A tyrosine on a short loop between two strands, with acidic residues to either side, is the most distinctive residue of the site examined here. The target is the [ribosomal protein bS18]-alanine N-acetyltransferase of Cetobacterium.

Target sequence: MQVERLKELDVLVIEELAELEKEIFHESYYSIDTLKDMVKSKEYKIFIIKQEVIQGYLILHDSYDVFEIMKIAVREEFRKRGIAGKLIQTYFTLEEKNLLLEVRESNIIAQKFYKKLKFEVIGKRKNYYPNGETAILMLLEIN

The starting binder is a helical miniprotein of 81 residues: DDDRIEREVRRELRELLRELRRLLEQADPRDDERVRELREELRYFRRRFYDYGGNPRREQRELERLKDRVRELAEEIRRER

The predicted pose of the binder on its target:
Amino acid sequence: MQVERLKELDVLVIEELAELEKEIFHESYYSIDTLKDMVKSKEYKIFIIKQEVIQGYLILHDSYDVFEIMKIAVREEFRKRGIAGKLIQTYFTLEEKNLLLEVRESNIIAQKFYKKLKFEVIGKRKNYYPNGETAILMLLEIN
Amino acid sequence: DDDRIEREVRRELRELLRELRRLLEQADPRDDERVRELREELRYFRRRFYDYGGNPRREQRELERLKDRVRELAEEIRRER
Repeated sequence: MQVERLKELDVLVIEELAELEKEIFHESYYSIDTLKDMVKSKEYKIFIIKQEVIQGYLILHDSYDVFEIMKIAVREEFRKRGIAGKLIQTYFTLEEKNLLLEVRESNIIAQKFYKKLKFEVIGKRKNYYPNGETAILMLLEIN
Repeated sequence: DDDRIEREVRRELRELLRELRRLLEQADPRDDERVRELREELRYFRRRFYDYGGNPRREQRELERLKDRVRELAEEIRRER
């Protein structure tokens, strides 16, 4: 099981990712046009784990002194196999920037998962999400 | 139409983020508070735009405001050199 970076020439894989995005993130999914723009850009990196189908993916944005996790997701039937952790660990071997993420205050499961990966809470942002929910800011330091 | 405006906002946002990155590289001081503040505003705009969408015309107006601020900051930094 190997992590790959998605490239512009991977048209069919980008289409599969767009369908998976819609399936997982009903209202906040990235359109196929958005994903195509991200793959072309120097500021975004998209990593996937795929055998016959995409099992999980990670979308990063280069935000100058950090990489920001835009999306991390695992297809339902492949959950609890360490796929999200493997996606993040592969990033450690490729980049030297810290990782930043925002997660809903109510999403305790994701927060615990990120703490297991050594992310630390560095702040909160009140009224961040459309429904007024607080975001928890978490940082993973490299080195 | 709304689809066309959304594509224009996406393209312009990408160009603006590249301009800000070049500005940060030219300034080189990681401690420039004006640059840090503008970076954070752009980050939150990008996140809201991509994750939650919204009214394309409102997002376009907000992006134009951010573009003006980047241009003003770039001019200020050039004058200080």

All structures and binding effects described here are computed, and none is measured. Each step changes the parent, the best design so far, and a variant that comes out ahead becomes the new parent. The starting design has no reliable placement on the target.

The first step makes Y44E and Y50L in the binder's second helix, and comes out behind in the prediction. Two aromatic rings give way to an acid and a smaller hydrophobic group. Neither design settles into a definite position, so contacts cannot explain the difference.

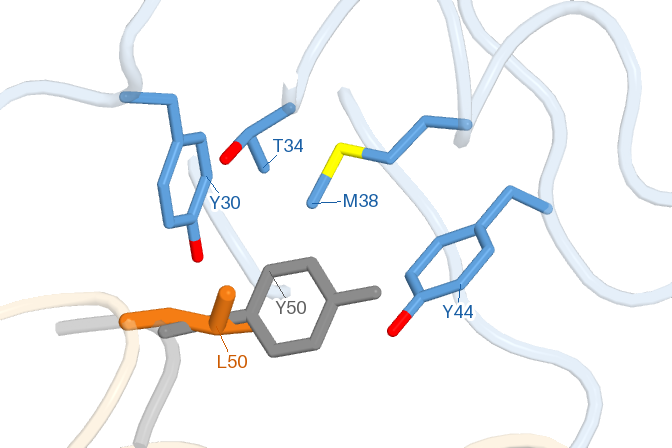
Y50L is shown near target Tyr30, Thr34, Met38 and Tyr44, with the old side chain gray, the new one orange and target residues blue. These views use one predicted model apiece and draw its polar contacts as dashes; the description keeps to bonds found in a majority of the models.

Next, R21W in the first helix, with R47E and D51E in the second, also falls behind the parent. The binder loses two positive charges and gains a negative one, but its placement stays uncertain and the cause is unresolved.

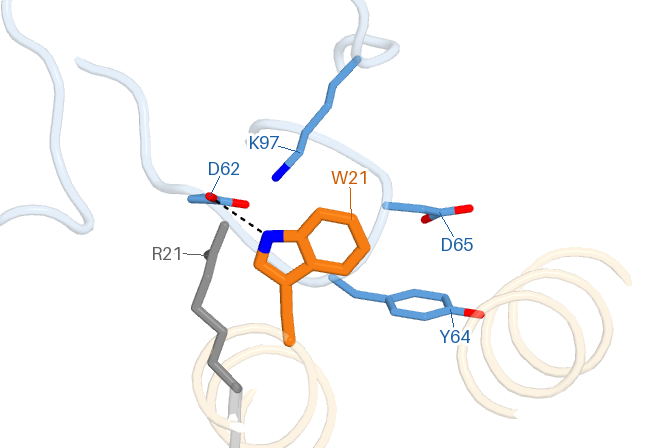
R21W is shown with target Asp62, Tyr64, Asp65 and Lys97.

With R36W and Y44D in the second helix and Y52H in the following loop, the design comes out ahead in the prediction. It now has a defined position, with binder Trp36 against target Asp65 and binder His52 against target Pro130. Binder Asp44 forms a salt bridge to target Arg125, despite the like charge of target Glu102 nearby. All three changes carry forward and share the credit.

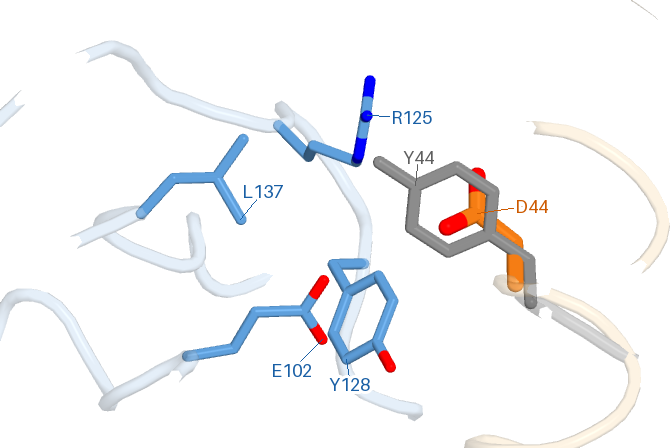
Y44D appears beside target Glu102, Arg125, Tyr128 and Leu137.

E40Q, the reversion D44Y and the third-helix change D68S together come out behind. Both binder acids that pair with target Arg125 are removed, and the placement becomes uncertain again. Binder Asp68 has no steady target contact, so the lost charge pairing is the likelier cause.

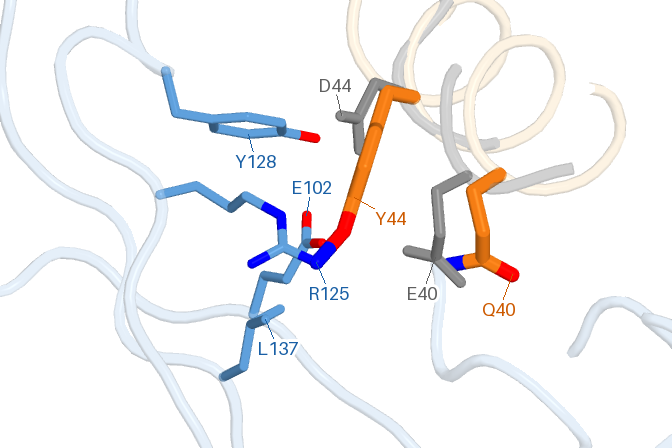
D44Y and E40Q are drawn with target Glu102, Arg125 and Tyr128.

A step combining L24Y, D51W and H52L lands behind the parent in the prediction, with no dependable placement. In the parent, binder Leu24 rests on target Tyr64 and binder His52 on target Pro130, while binder Asp51 only grazes the surface. Larger rings or the loss of histidine may disturb this fit.

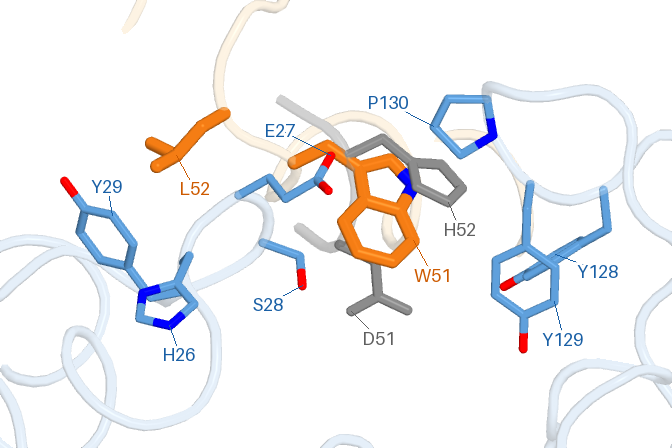
D51W and H52L are shown near target Ser28, Tyr128, Tyr129 and Pro130.

L24K, D44L and R48F put the design far behind. A charge replaces the leucine beside target Tyr64, a hydrocarbon replaces an acid paired with target Arg125, and a ring replaces an arginine that skims target Tyr128. The first two look like chemical mismatches, though the variant cannot be placed well enough to confirm this.

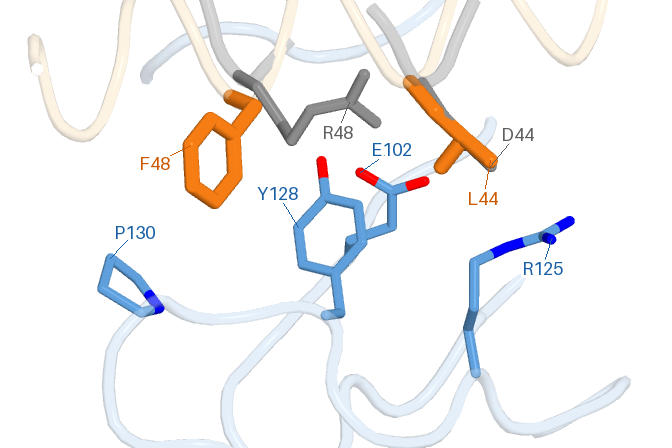
D44L and R48F appear with target Glu102, Arg125, Tyr128 and Pro130.

The variant carrying R18E, L24V and R43K likewise comes out far behind in the prediction and loses its defined position. In the parent, binder Arg18 pairs with target Glu43, and binder Arg43 bridges target Glu68 and Glu102. Lysine keeps the charge but may not span both acids as arginine's broad end group does, and valine may fall short of target Tyr64.

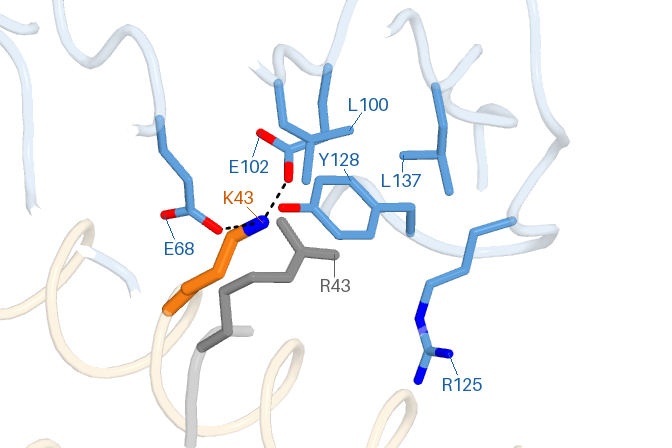
R43K is drawn among target Glu68, Leu100, Glu102 and Arg125.

L17H, alone in the first helix, comes out far ahead in the prediction and is kept. The leucine only brushes target His61. The histidine lies against target His61 and Tyr64 and hydrogen-bonds to Tyr64 and the Asp62 backbone, with a further backbone hydrogen bond to Tyr64. A ring that can both pack and hydrogen-bond probably suits this polar turn. Elsewhere, binder Arg39 gains packing with target Tyr64 and binder Tyr50 with target Met70, while binder Arg21, Trp36 and Arg47 each lose a contact.

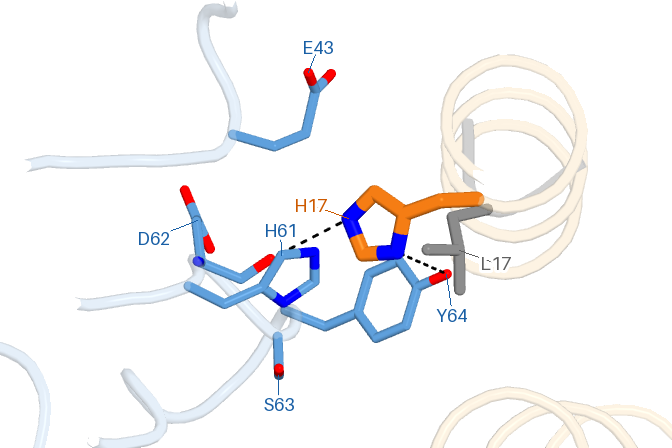
L17H is shown with target His61, Asp62, Ser63 and Tyr64.

Making R10A and R14I in the same helix leaves the design far behind its new parent, and without a clear position. Binder Arg10 hydrogen-bonds to target Thr34 and pairs with target Asp37, neither of which an alanine side chain can do. Binder Arg14 makes only marginal contact, so Arg10 is probably the greater loss.

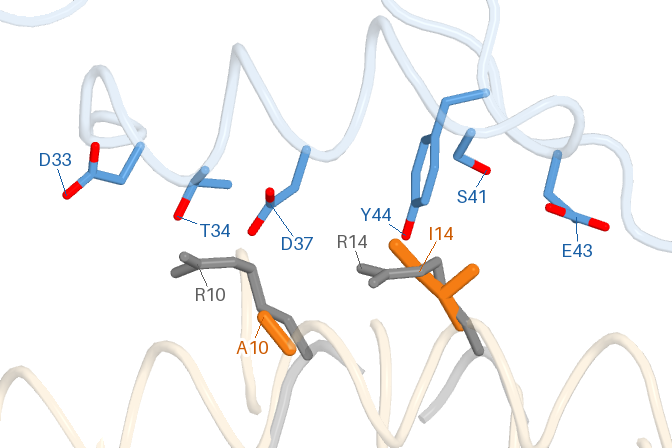
R10A and R14I appear near target Thr34, Asp37, Ser41 and Glu43.

R10N, R39M and D44F come out behind in the prediction. They remove salt bridges to target Asp37, Asp65 and Arg125, respectively, and binder His17 loses its hold on target Tyr64. Binder Phe44 does fit against target Arg125, Tyr128 and Leu137, but this apparently fails to make up for the lost polar contacts.

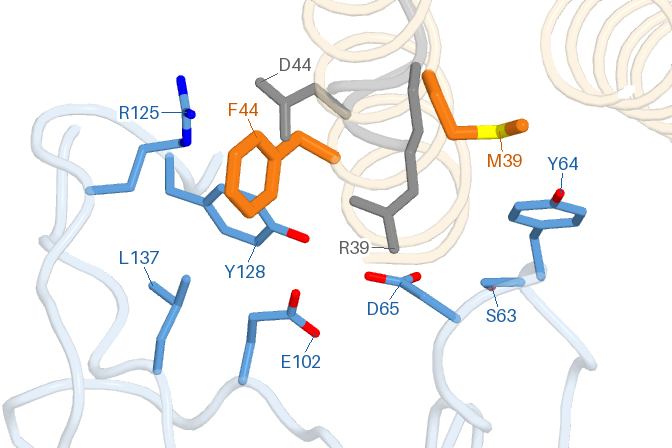
D44F and R39M are drawn with target Tyr64, Asp65, Arg125 and Tyr128.

The single second-helix change L42Y falls far behind. A glancing contact with target Tyr64 becomes one with target His61, and binder His17 stops packing against His61. The salt bridge to target Asp37 also shifts from binder Arg10 to Arg14. The larger ring may nudge the helices, but these modest shifts do not explain so large an effect.

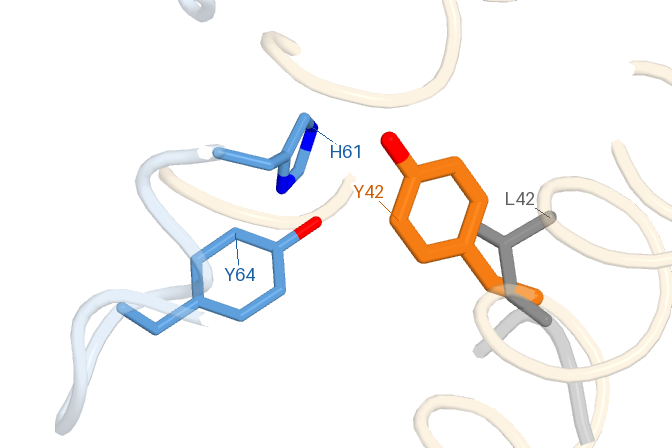
L42Y is shown beside target His61 and Tyr64.

For R21F, R39M and D51L, the prediction again puts the variant far behind. Binder Phe21 keeps contact with target Tyr64 and binder Leu51 reaches target Tyr129, but the salt bridges to target Asp62 and Asp65 disappear. As in the earlier variant containing R39M, binder His17 parts from target Tyr64, which may account for some of the cost.

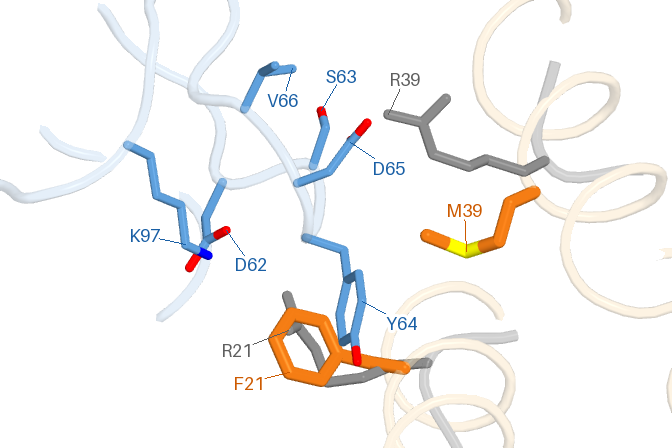
R21F and R39M appear with target Asp62, Tyr64, Asp65 and Lys97.

R14H paired with R46N comes out behind. Both new side chains reach target Tyr44, but binder position 46 gives up hydrogen bonds to target His61 and Ser63 and a salt bridge to target Glu68. Asparagine, short and neutral, seems unable to sustain that network. Binder His17 also loses two hydrogen bonds.

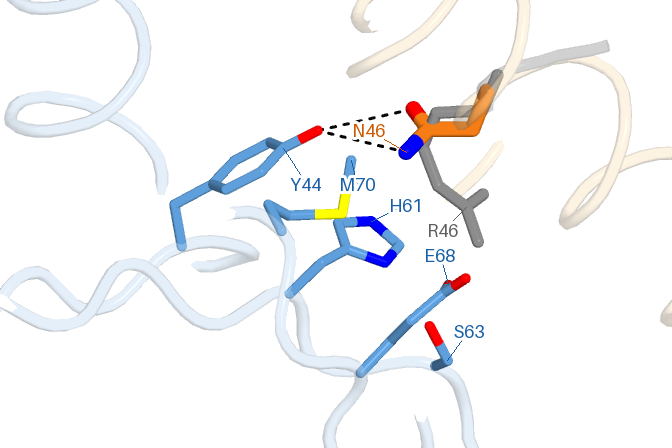
R46N is drawn among target Tyr44, His61, Ser63, Glu68 and Met70.

R18E, D51N and E59H, one in each helix, move the design ahead in the prediction, and all carry forward. Where binder Asp51 hardly meets the target, Asn51 lies against target Tyr30 and hydrogen-bonds to it and to the target Met70 backbone. An amide can donate hydrogen bonds that a carboxylate cannot, a plausible though unisolated source of the gain. Binder Glu18 gives up the salt bridge to target Glu43, and neither it nor binder His59 makes steady contact.

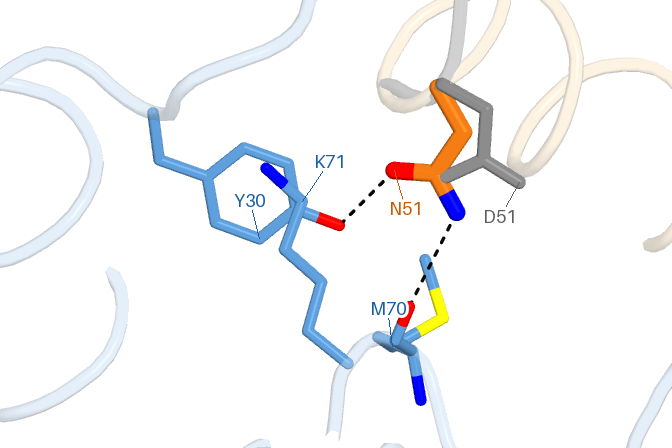
D51N is shown with target Tyr30, Met70 and Lys71.

Adding V9I and R39I brings the design out ahead, and both are retained. Binder position 9 has no steady target contact before or after. Binder Ile39 keeps the packing against target Tyr64 that methionine largely lost, while binder Arg43 takes over the salt bridge to target Asp65 and gains hydrogen bonds to target Ser63. This division of packing and charge between neighbors may underlie the improvement.

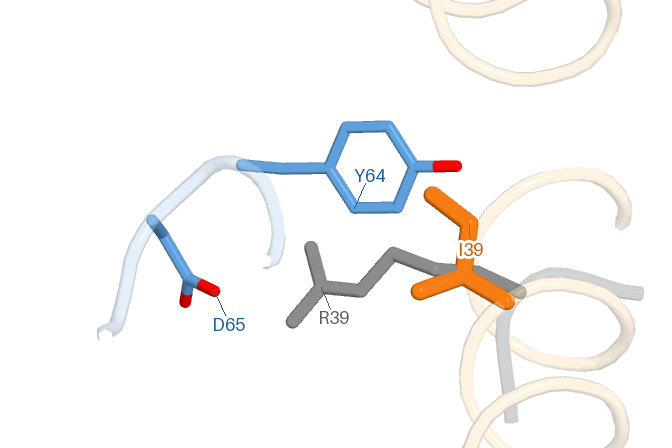
R39I appears beside target Tyr64 and Asp65.

E6R with R46I ends up behind in the prediction. Binder position 6 has no lasting target contact in either design. Binder Ile46 still packs against target His61 and Met70, but lacks the hydrogen bond to His61 and the salt bridge to target Glu68. Together with the asparagine variant, this suggests that the position needs arginine's charged end as well as its packing.

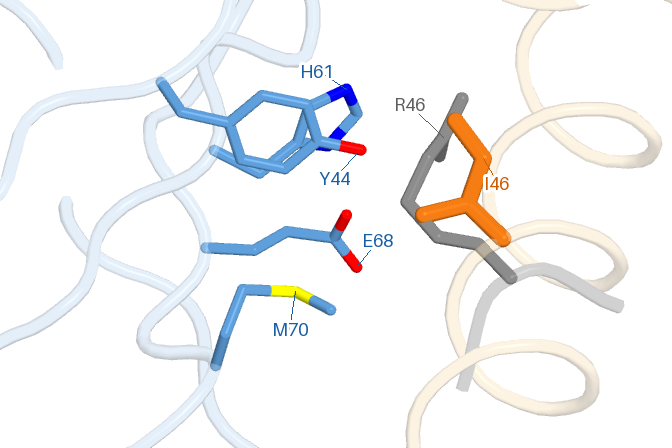
R46I is drawn with target Tyr44, His61, Glu68 and Met70.

R43N, R47Q and Y50F, along one face of the second helix, come out far behind, and the placement becomes unreliable. In the parent, the two arginines between them pair with target Asp65, Glu68 and Glu102, and binder Tyr50 nests among target Tyr30, Thr34, Met38, Tyr44 and Met70. Removing two positive charges from this acidic patch is a likely cause, although the missing hydroxyl may also matter.

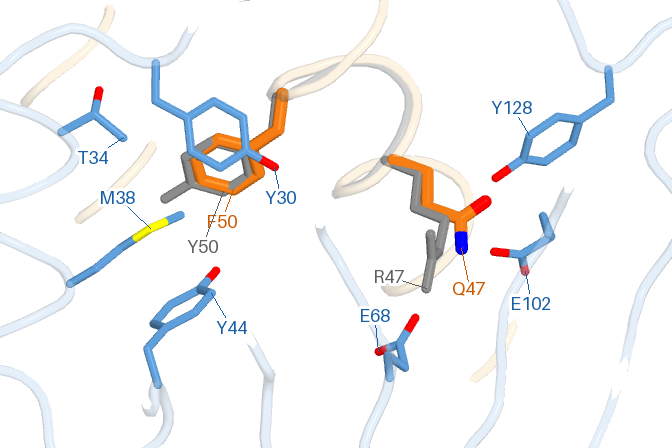
Y50F and R47Q, with the variant laid onto the parent's pose, are shown near target Tyr30, Met38, Glu68 and Glu102.

On its own, R43T comes out behind in the prediction. Threonine only grazes target Glu68 and makes none of the arginine's bonds to target Ser63 and Asp65. This isolates a contribution from binder Arg43, probably through its reach and charge.

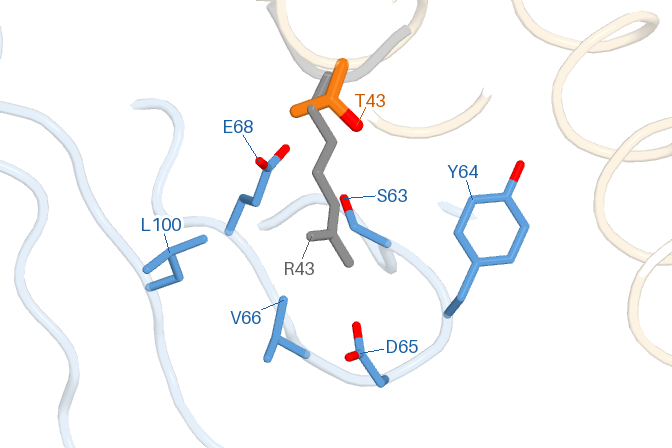
R43T appears among target Ser63, Tyr64, Asp65 and Glu68.

The best design overall carries V9I, L17H, R18E, R36W, R39I, Y44D, D51N, Y52H and E59H, and comes out far ahead of the start in the prediction, with a confidently modelled interface.

Its sequence is: DDDRIEREIRRELRELHEELRRLLEQADPRDDERVWELIEELRDFRRRFYNHGGNPRRHQRELERLKDRVRELAEEIRRER

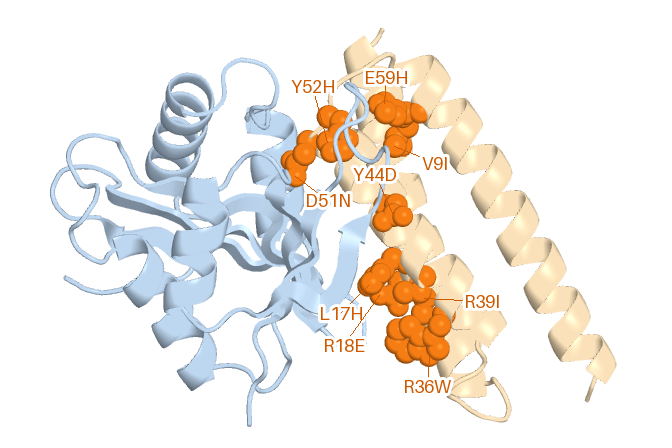
The whole final complex is shown with the target pale blue, the binder pale orange and side chains that differ from the start as orange spheres.

The predictions favor a binder that surrounds target Tyr64, with a hydrogen-bonding histidine at binder position 17 and packing from Arg21, Leu24 and Ile39. They favor arginines at binder positions 43, 46 and 47 facing target Asp65, Glu68 and Glu102, another at 10 facing target Asp37, and acids at 40 and 44 facing target Arg125. At the end of the second helix, the preferred design sets binder Tyr50 among aromatic and methionine side chains, an amide at 51 against target Tyr30, and binder His52 against target Tyr128, Tyr129 and Pro130.

The predictions disfavor tyrosine at binder position 42, shortening the arginines at 10, 43, 46 or 47, and trading salt bridges for hydrophobic contact when no neighbor takes over the pairing. Only binder positions 17, 42 and 43 are tested singly, so the other preferences are inferred from combined changes and modelled contacts.